Mutating a minibinder against an APC4 WD40 domain protein

The target was the Anaphase-promoting complex subunit 4 WD40 domain-containing protein from Mesangiospermae.

Target sequence: MPSHSGFEWSVPADVESLAWDPHAEHSFVVSLDKGMVKGIDVCAIQSDSTSQSTVFTLHAHDKACTSVSYNLSAANLLATASMEQTVKLWDLSNQQPSHVASYDPKTGPVFSISFSKDDPFLLAIGGYDGKLKVWNTLLDAGVSRMVKGDK

Starting binder: SPLTLYAKVRRVEDANGPTYFAELYRDDDDGRSRFQALRIPPPDAEETVVPFEPTDDSVYEATLPR

Every structure and binding outcome described here was predicted by computation, and none was measured.

With p.Phe35Tyr + p.Phe52Met + p.Glu61Gln, predicted binding was much weaker than for the starting binder, the initial parent sequence. Tyr35 gained a hydrogen bond to target Asp119 but lost the backbone bond to target Ser116. Met52 no longer touched target Lys133, and neutral Gln61 could not keep the salt bridge to that lysine. The blame could not be assigned to any single mutation.

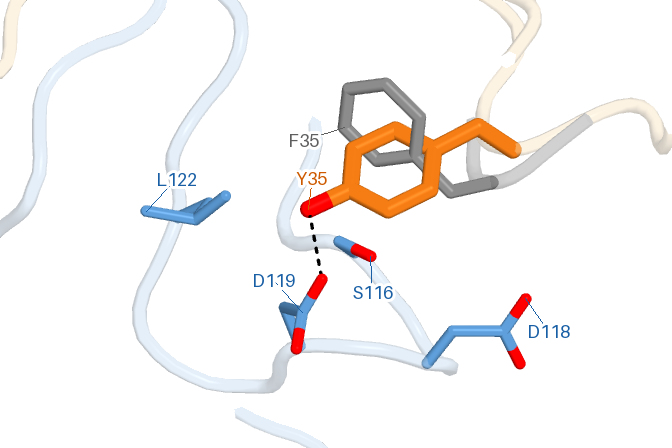
Close-up of p.Phe35Tyr (old side chain gray, new orange) with target Ser116, Asp118, Asp119 and Leu122 in blue. Each close-up shows one of several predicted models, with close polar atoms joined by dashes; the discussion ignores those that don't recur across predictions.

The mutant p.Ala22Tyr + p.Phe35Asn + p.Leu38Ile was strongly disfavored by the calculation, which could not place it reliably on the target. In the parent sequence, Leu38 lay against target Ser112, Ile113, Ala124 and Ile125. Altering its branching, removing the Phe35 ring or enlarging Ala22 could each have spoiled the fit.

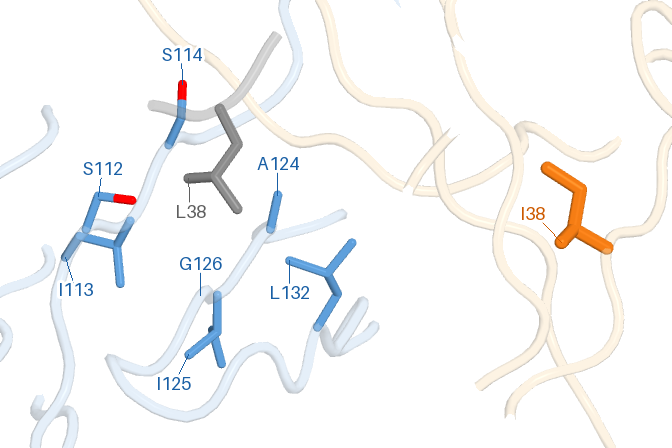
The p.Leu38Ile mutation laid onto the parent pose, with target Ser112, Ile113, Ala124 and Ile125.

The pair p.Ser33Arg + p.Gln36Thr was expected to help, and this mutant became the parent sequence. Where Ser33 had made no lasting contact, the long, positive Arg33 formed a salt bridge with target Asp118. The shorter Thr36 preserved the hydrogen bonds to target Ser114 and the Phe115 backbone. The added charge pair was a plausible source of the gain, though it was not tested alone.

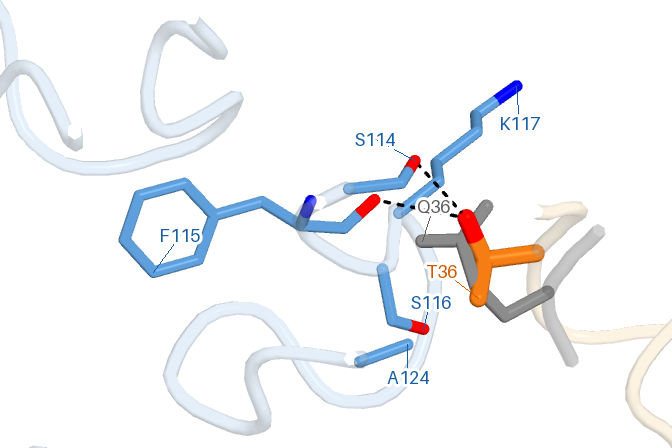
The p.Gln36Thr mutation beside target Ser114, Phe115 and Ser116.

Combining p.Arg34His + p.Leu38Trp + p.Tyr60Val was computed to be highly unfavorable. The binder adopted a different pose, with Trp38 against target Leu132, away from the leucine's former partners. Val60 lacked the backbone bond to target Val134, and His34 lost a faint contact with target Asp118. Tryptophan may have been too large for the Leu38 site.

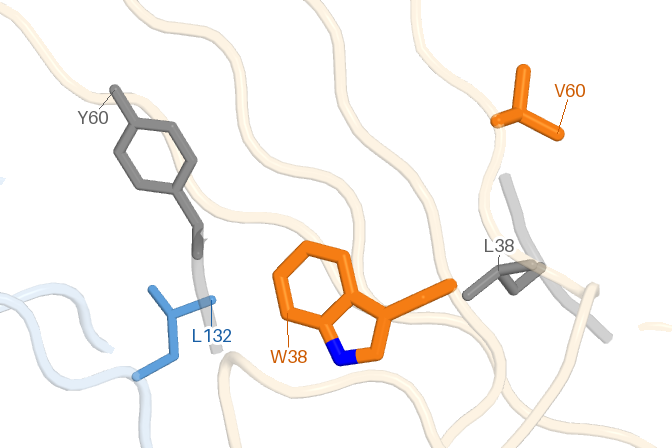
The p.Leu38Trp and p.Tyr60Val mutations near target Leu132, with the old binder laid onto the new pose.

Predicted binding was weaker for p.Arg33Lys + p.Leu64Lys. Despite its charge, Lys33 did not sustain the salt bridge to target Asp118. Lys64 gave up both the backbone bond to target Gly130 and the nonpolar contact with target Leu132, a greasy neighbor poorly suited to a charged side chain.

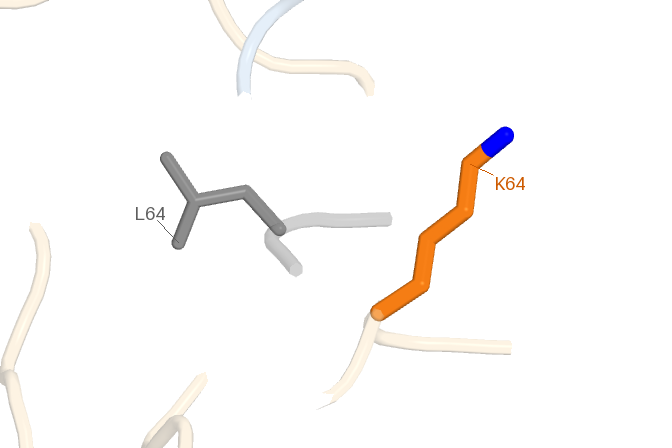
The p.Leu64Lys mutation, with the old binder laid onto the new pose and no target residue close enough to draw.

The mutations p.Arg39Ile + p.Ser58Asn were expected to hurt badly. No dependable complex emerged, so the cause stayed uncertain. In the parent sequence, Arg39 had rested against target Phe111 and made a backbone hydrogen bond to target Ser112, while Ser58 touched target Leu139.

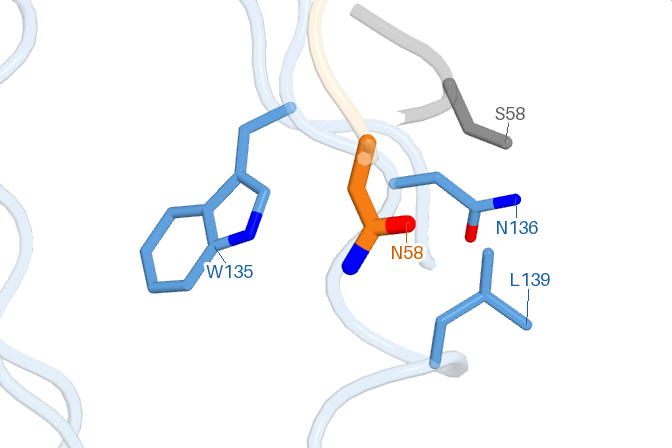
The p.Ser58Asn mutation with target Trp135, Asn136 and Leu139.

For p.Leu38Met + p.Arg39Phe + p.Ser58Met, predicted binding was far weaker. Met38 lost the leucine's packing and took over the backbone bond to target Ser112, while Phe39 moved to target Gly126, Gly130 and Leu132. Binder residues 33, 35 and 36 also lost polar contacts, suggesting that the strand had slipped. A new salt bridge from binder Arg34 to target Asp119 did not compensate.

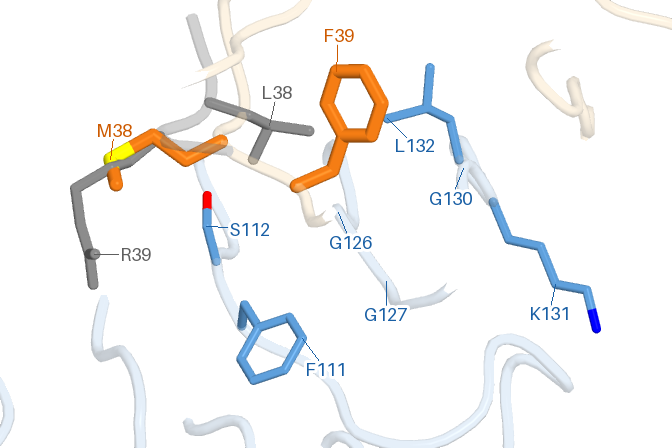
The p.Leu38Met and p.Arg39Phe mutations with target Phe111, Ser112, Gly126, Gly130 and Leu132.

The calculation was indifferent to p.Ala37Leu + p.Ser58Asp, and the parent sequence was retained. Leu37 kept the hydrogen bond to target Ser114, which came from its backbone and needed no particular side chain. Asp58 touched target Leu139 as serine had.

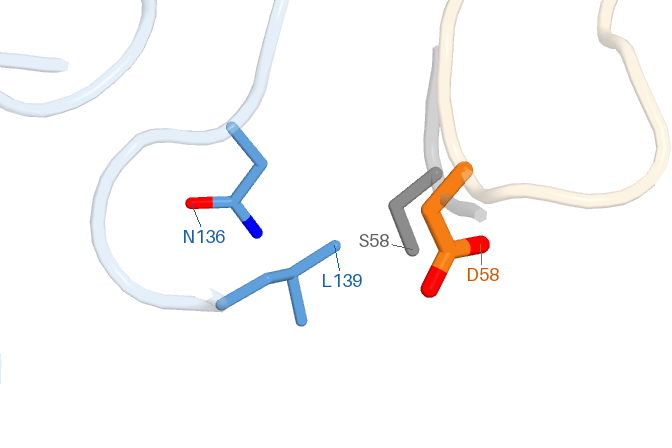
The p.Ser58Asp mutation beside target Asn136 and Leu139.

The double mutant p.Ala22Ile + p.Arg33Thr was heavily disfavored by the calculation. Ile22 made fuller contact with target Leu132 than alanine had, but the short, neutral Thr33 lost the salt bridge to target Asp118. That loss probably contributed, although a cost from the bulkier Ile22 could not be excluded.

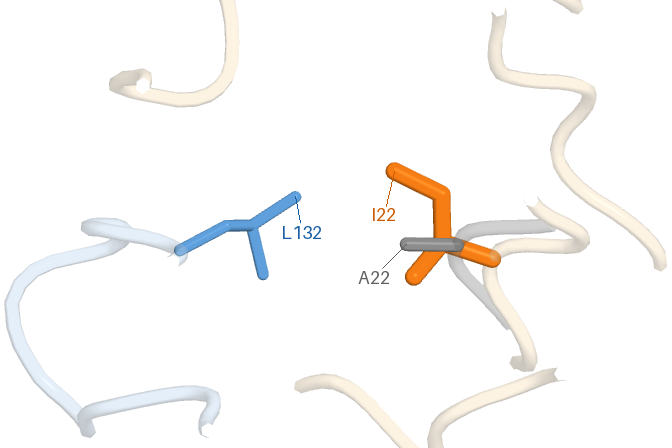
The p.Ala22Ile mutation next to target Leu132.

Introducing p.Ser58Met + p.Leu64Met was computed to be unfavorable. Met58 still touched target Leu139, and Met64 retained both the backbone bond to target Gly130 and the contact with target Leu132. The contacts did not explain the decline.

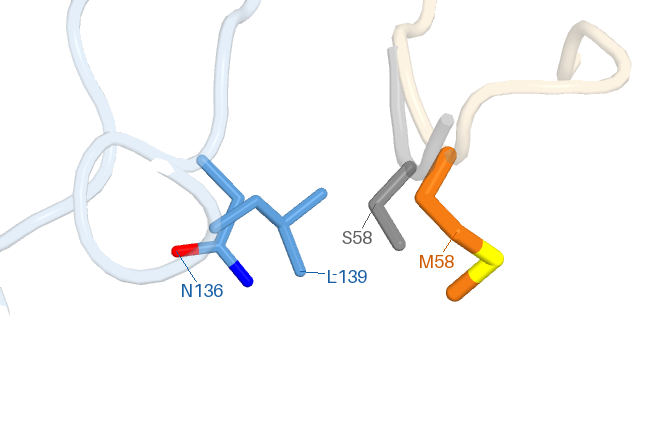
The p.Ser58Met mutation with target Asn136 and Leu139.

With p.Leu38Phe + p.Glu46Asp, predicted binding weakened. Phe38 reached target Gly126 and Leu132 but left target Ile113 and Ser114, and the bridge from binder Arg33 to target Asp118 disappeared. Position 46 was off the interface before and after, so an imperfect fit of the ring seemed the likelier cause.

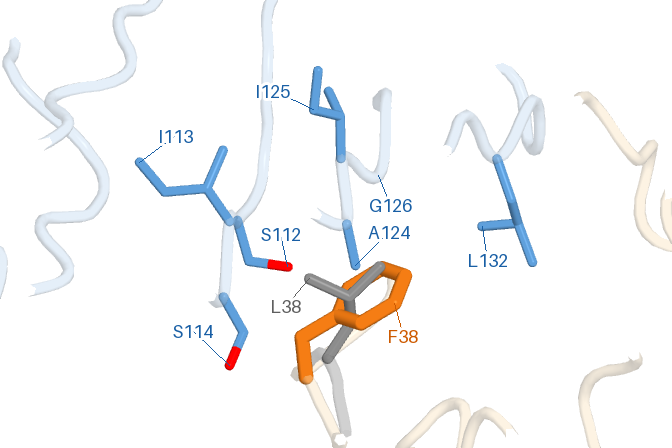
The p.Leu38Phe mutation among target Ser112, Ile113, Ser114, Ala124, Ile125, Gly126 and Leu132.

The mutant p.Pro43Thr + p.Asp57Pro + p.Ser58Ala was favored by the calculation and became the parent sequence. Ala58 stayed against target Leu139 and restored a backbone hydrogen bond with target Asn136 that had been present in the starting binder. Pro57 only grazed that leucine, as Asp57 had, and position 43 remained out of contact. Proline restricts the backbone and may have steadied this loop.

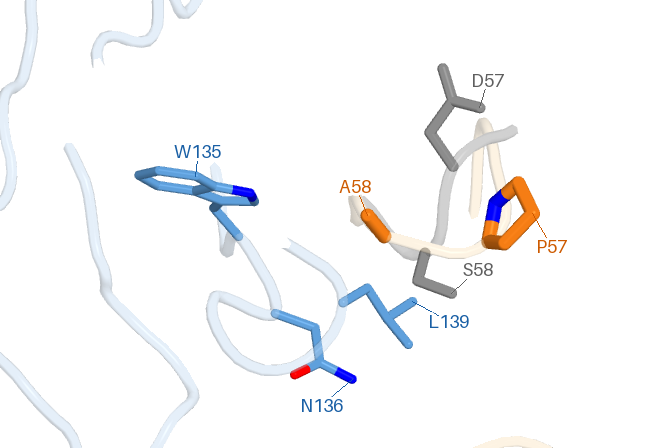
The p.Ser58Ala and p.Asp57Pro mutations with target Trp135, Asn136 and Leu139.

The aromatic set p.Phe52Trp + p.Thr63Tyr + p.Leu64Tyr was expected to hurt considerably. Trp52 lost the phenylalanine's contacts with target Leu132, Lys133 and Val134. Tyr63 leaned on target Lys131 and Tyr64 kept the backbone bond to target Gly130, but binder Leu38 and Ala58 parted from target Ile113 and Leu139, respectively. The larger rings may have disturbed the seating.

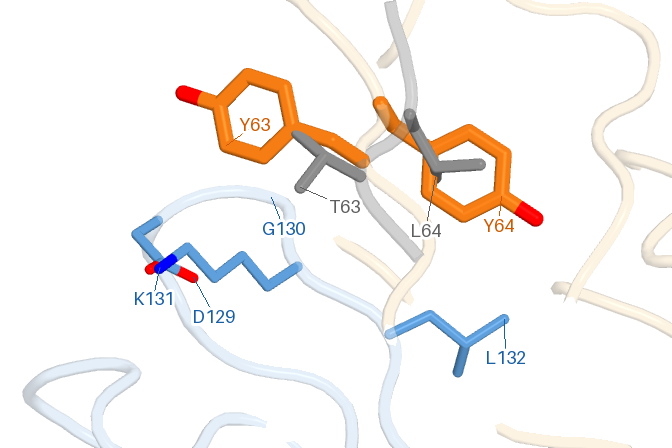
The p.Leu64Tyr and p.Thr63Tyr mutations beside target Gly130, Lys131 and Leu132.

Predicted binding was about the same for p.Pro41Asp + p.Glu61Lys, which was not carried forward. Asp41 lost proline's contacts with target Phe111 and Tyr128. Lys61 still lay against target Lys133, though the charge reversal removed the salt bridge. Neither lost interaction appeared essential.

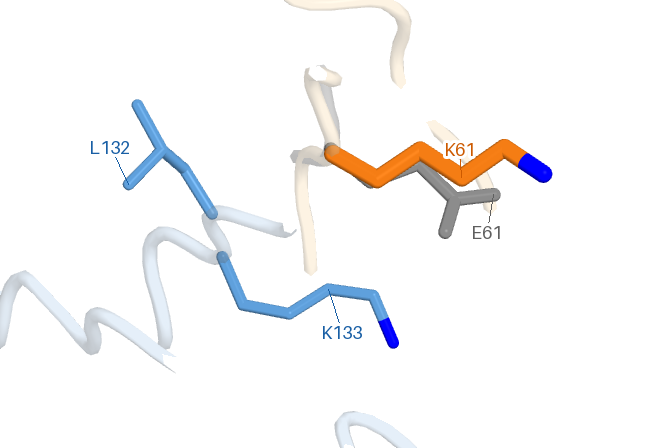
The p.Glu61Lys mutation near target Leu132 and Lys133.

The pair p.Ala37Thr + p.Ile40Val was computed to be neutral, leaving the parent sequence unchanged. Thr37 made a backbone bond to target Ser114, which alanine had only brushed in this parent. Val40, like isoleucine, skimmed target Phe111 and Leu132.

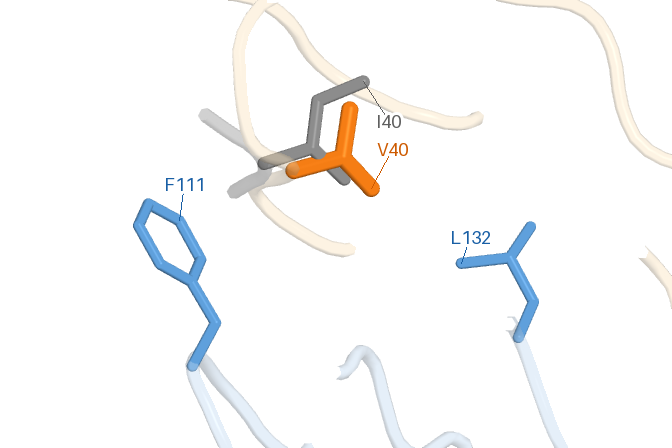
The p.Ile40Val mutation with target Phe111 and Leu132.

The mutant p.Ala22Gly + p.Phe52Leu was expected neither to help nor to hurt, and was set aside. Gly22 lost a marginal contact with target Leu132, and Leu52 touched only target Val134. Binder Leu24 and Leu38 picked up contacts with target Ala124 and Leu132, respectively, perhaps offsetting the smaller side chains.

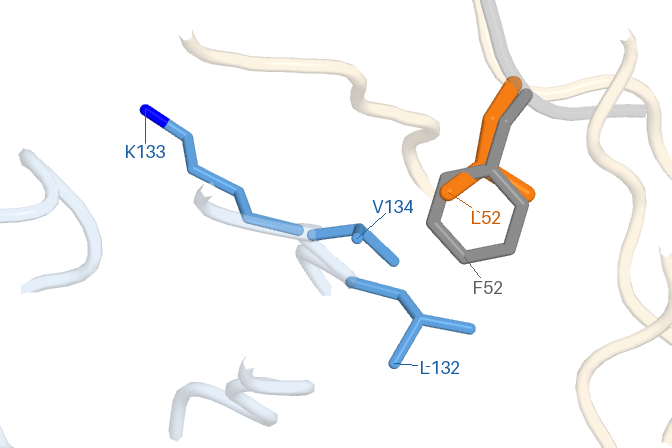
The p.Phe52Leu mutation beside target Leu132, Lys133 and Val134.

Making p.Arg26Lys + p.Arg39His left predicted binding essentially unchanged, and the parent sequence stood. Lys26 preserved the salt bridge to target Asp119. His39 kept the contact with target Phe111 and the backbone bond to target Ser112, so arginine was not required at either position.

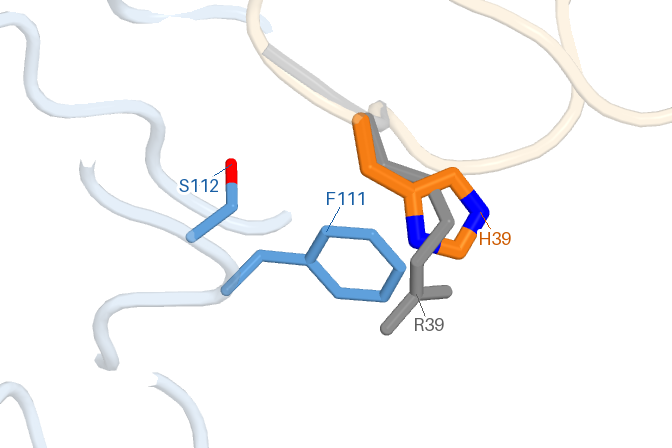
The p.Arg39His mutation with target Phe111 and Ser112.

For p.Thr4Arg + p.Thr19Val, predicted binding was stronger, and the mutant became the parent sequence. Neither strand position made lasting contact with the target before or after, so the contacts offered no explanation. An indirect effect through the binder's own fold was possible.

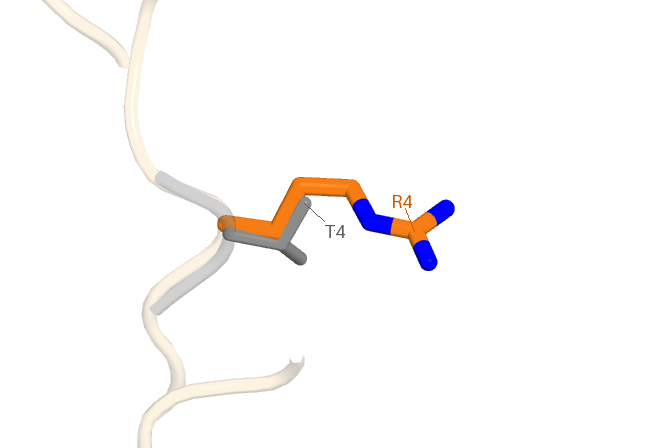
The p.Thr4Arg mutation, with no target residue close enough to draw.

The calculation showed no clear preference for p.Ala15Glu + p.Asp56Ser, which was not kept. Both positions stayed off the interface, consistent with their changes in charge mattering little.

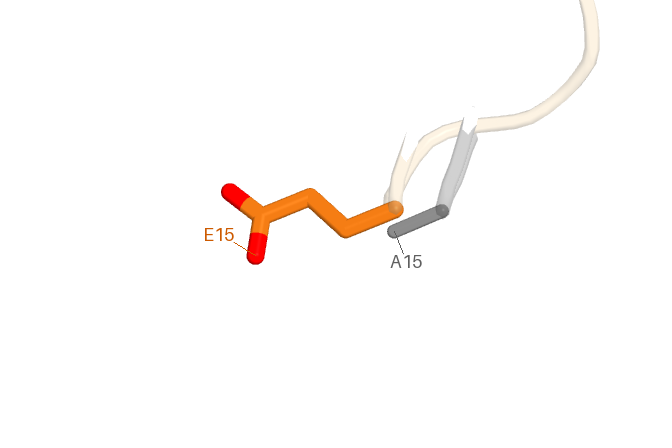
The p.Ala15Glu mutation, with no target residue near enough to be shown.

The best design carried p.Thr4Arg + p.Thr19Val + p.Ser33Arg + p.Gln36Thr + p.Pro43Thr + p.Asp57Pro + p.Ser58Ala. Its predicted binding was much stronger than that of the starting binder, and its interface was modelled with confidence.

Final binder: SPLRLYAKVRRVEDANGPVYFAELYRDDDDGRRRFTALRIPPTDAEETVVPFEPTDPAVYEATLPR

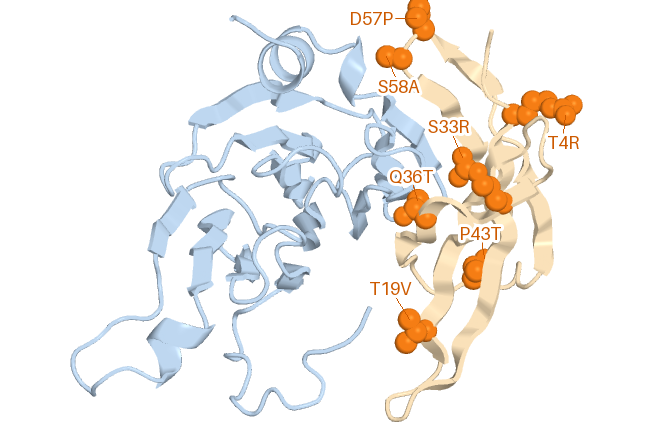
The whole final complex, with the target pale blue, the binder pale orange and side chains differing from the start as orange spheres.

Overall, the predictions favored a binder that gripped this target with two stretches of chain, although the grouped mutations left each individual preference an inference. The first stretch made backbone hydrogen bonds from Phe35 and Arg39 to target Ser116 and Ser112, with a small polar Thr36 bonding to target Ser114 and Phe115. Leu38 supplied a medium-sized nonpolar side chain against target Ile113, Ala124 and Ile125. The second stretch, binder residues 58, 60, 62 and 64, paired its backbone with target Asn136, Val134, Leu132 and Gly130. It did best with alanine at 58 and leucine at 64, supported by phenylalanine or leucine at 52.

The calculations also favored positive charge facing target Asp118 and Asp119, with arginine at binder position 33 and arginine or lysine at 26. Position 39 accepted histidine, and positions 37, 40, 41 and 61 tolerated the changes tried. The mutations to avoid, seen only in disfavored mutants, included every tested replacement of Phe35, Leu38 or Leu64, lysine or threonine at 33, isoleucine or phenylalanine at 39, tyrosine or isoleucine at 22, methionine or tryptophan at 52, and methionine or asparagine at 58.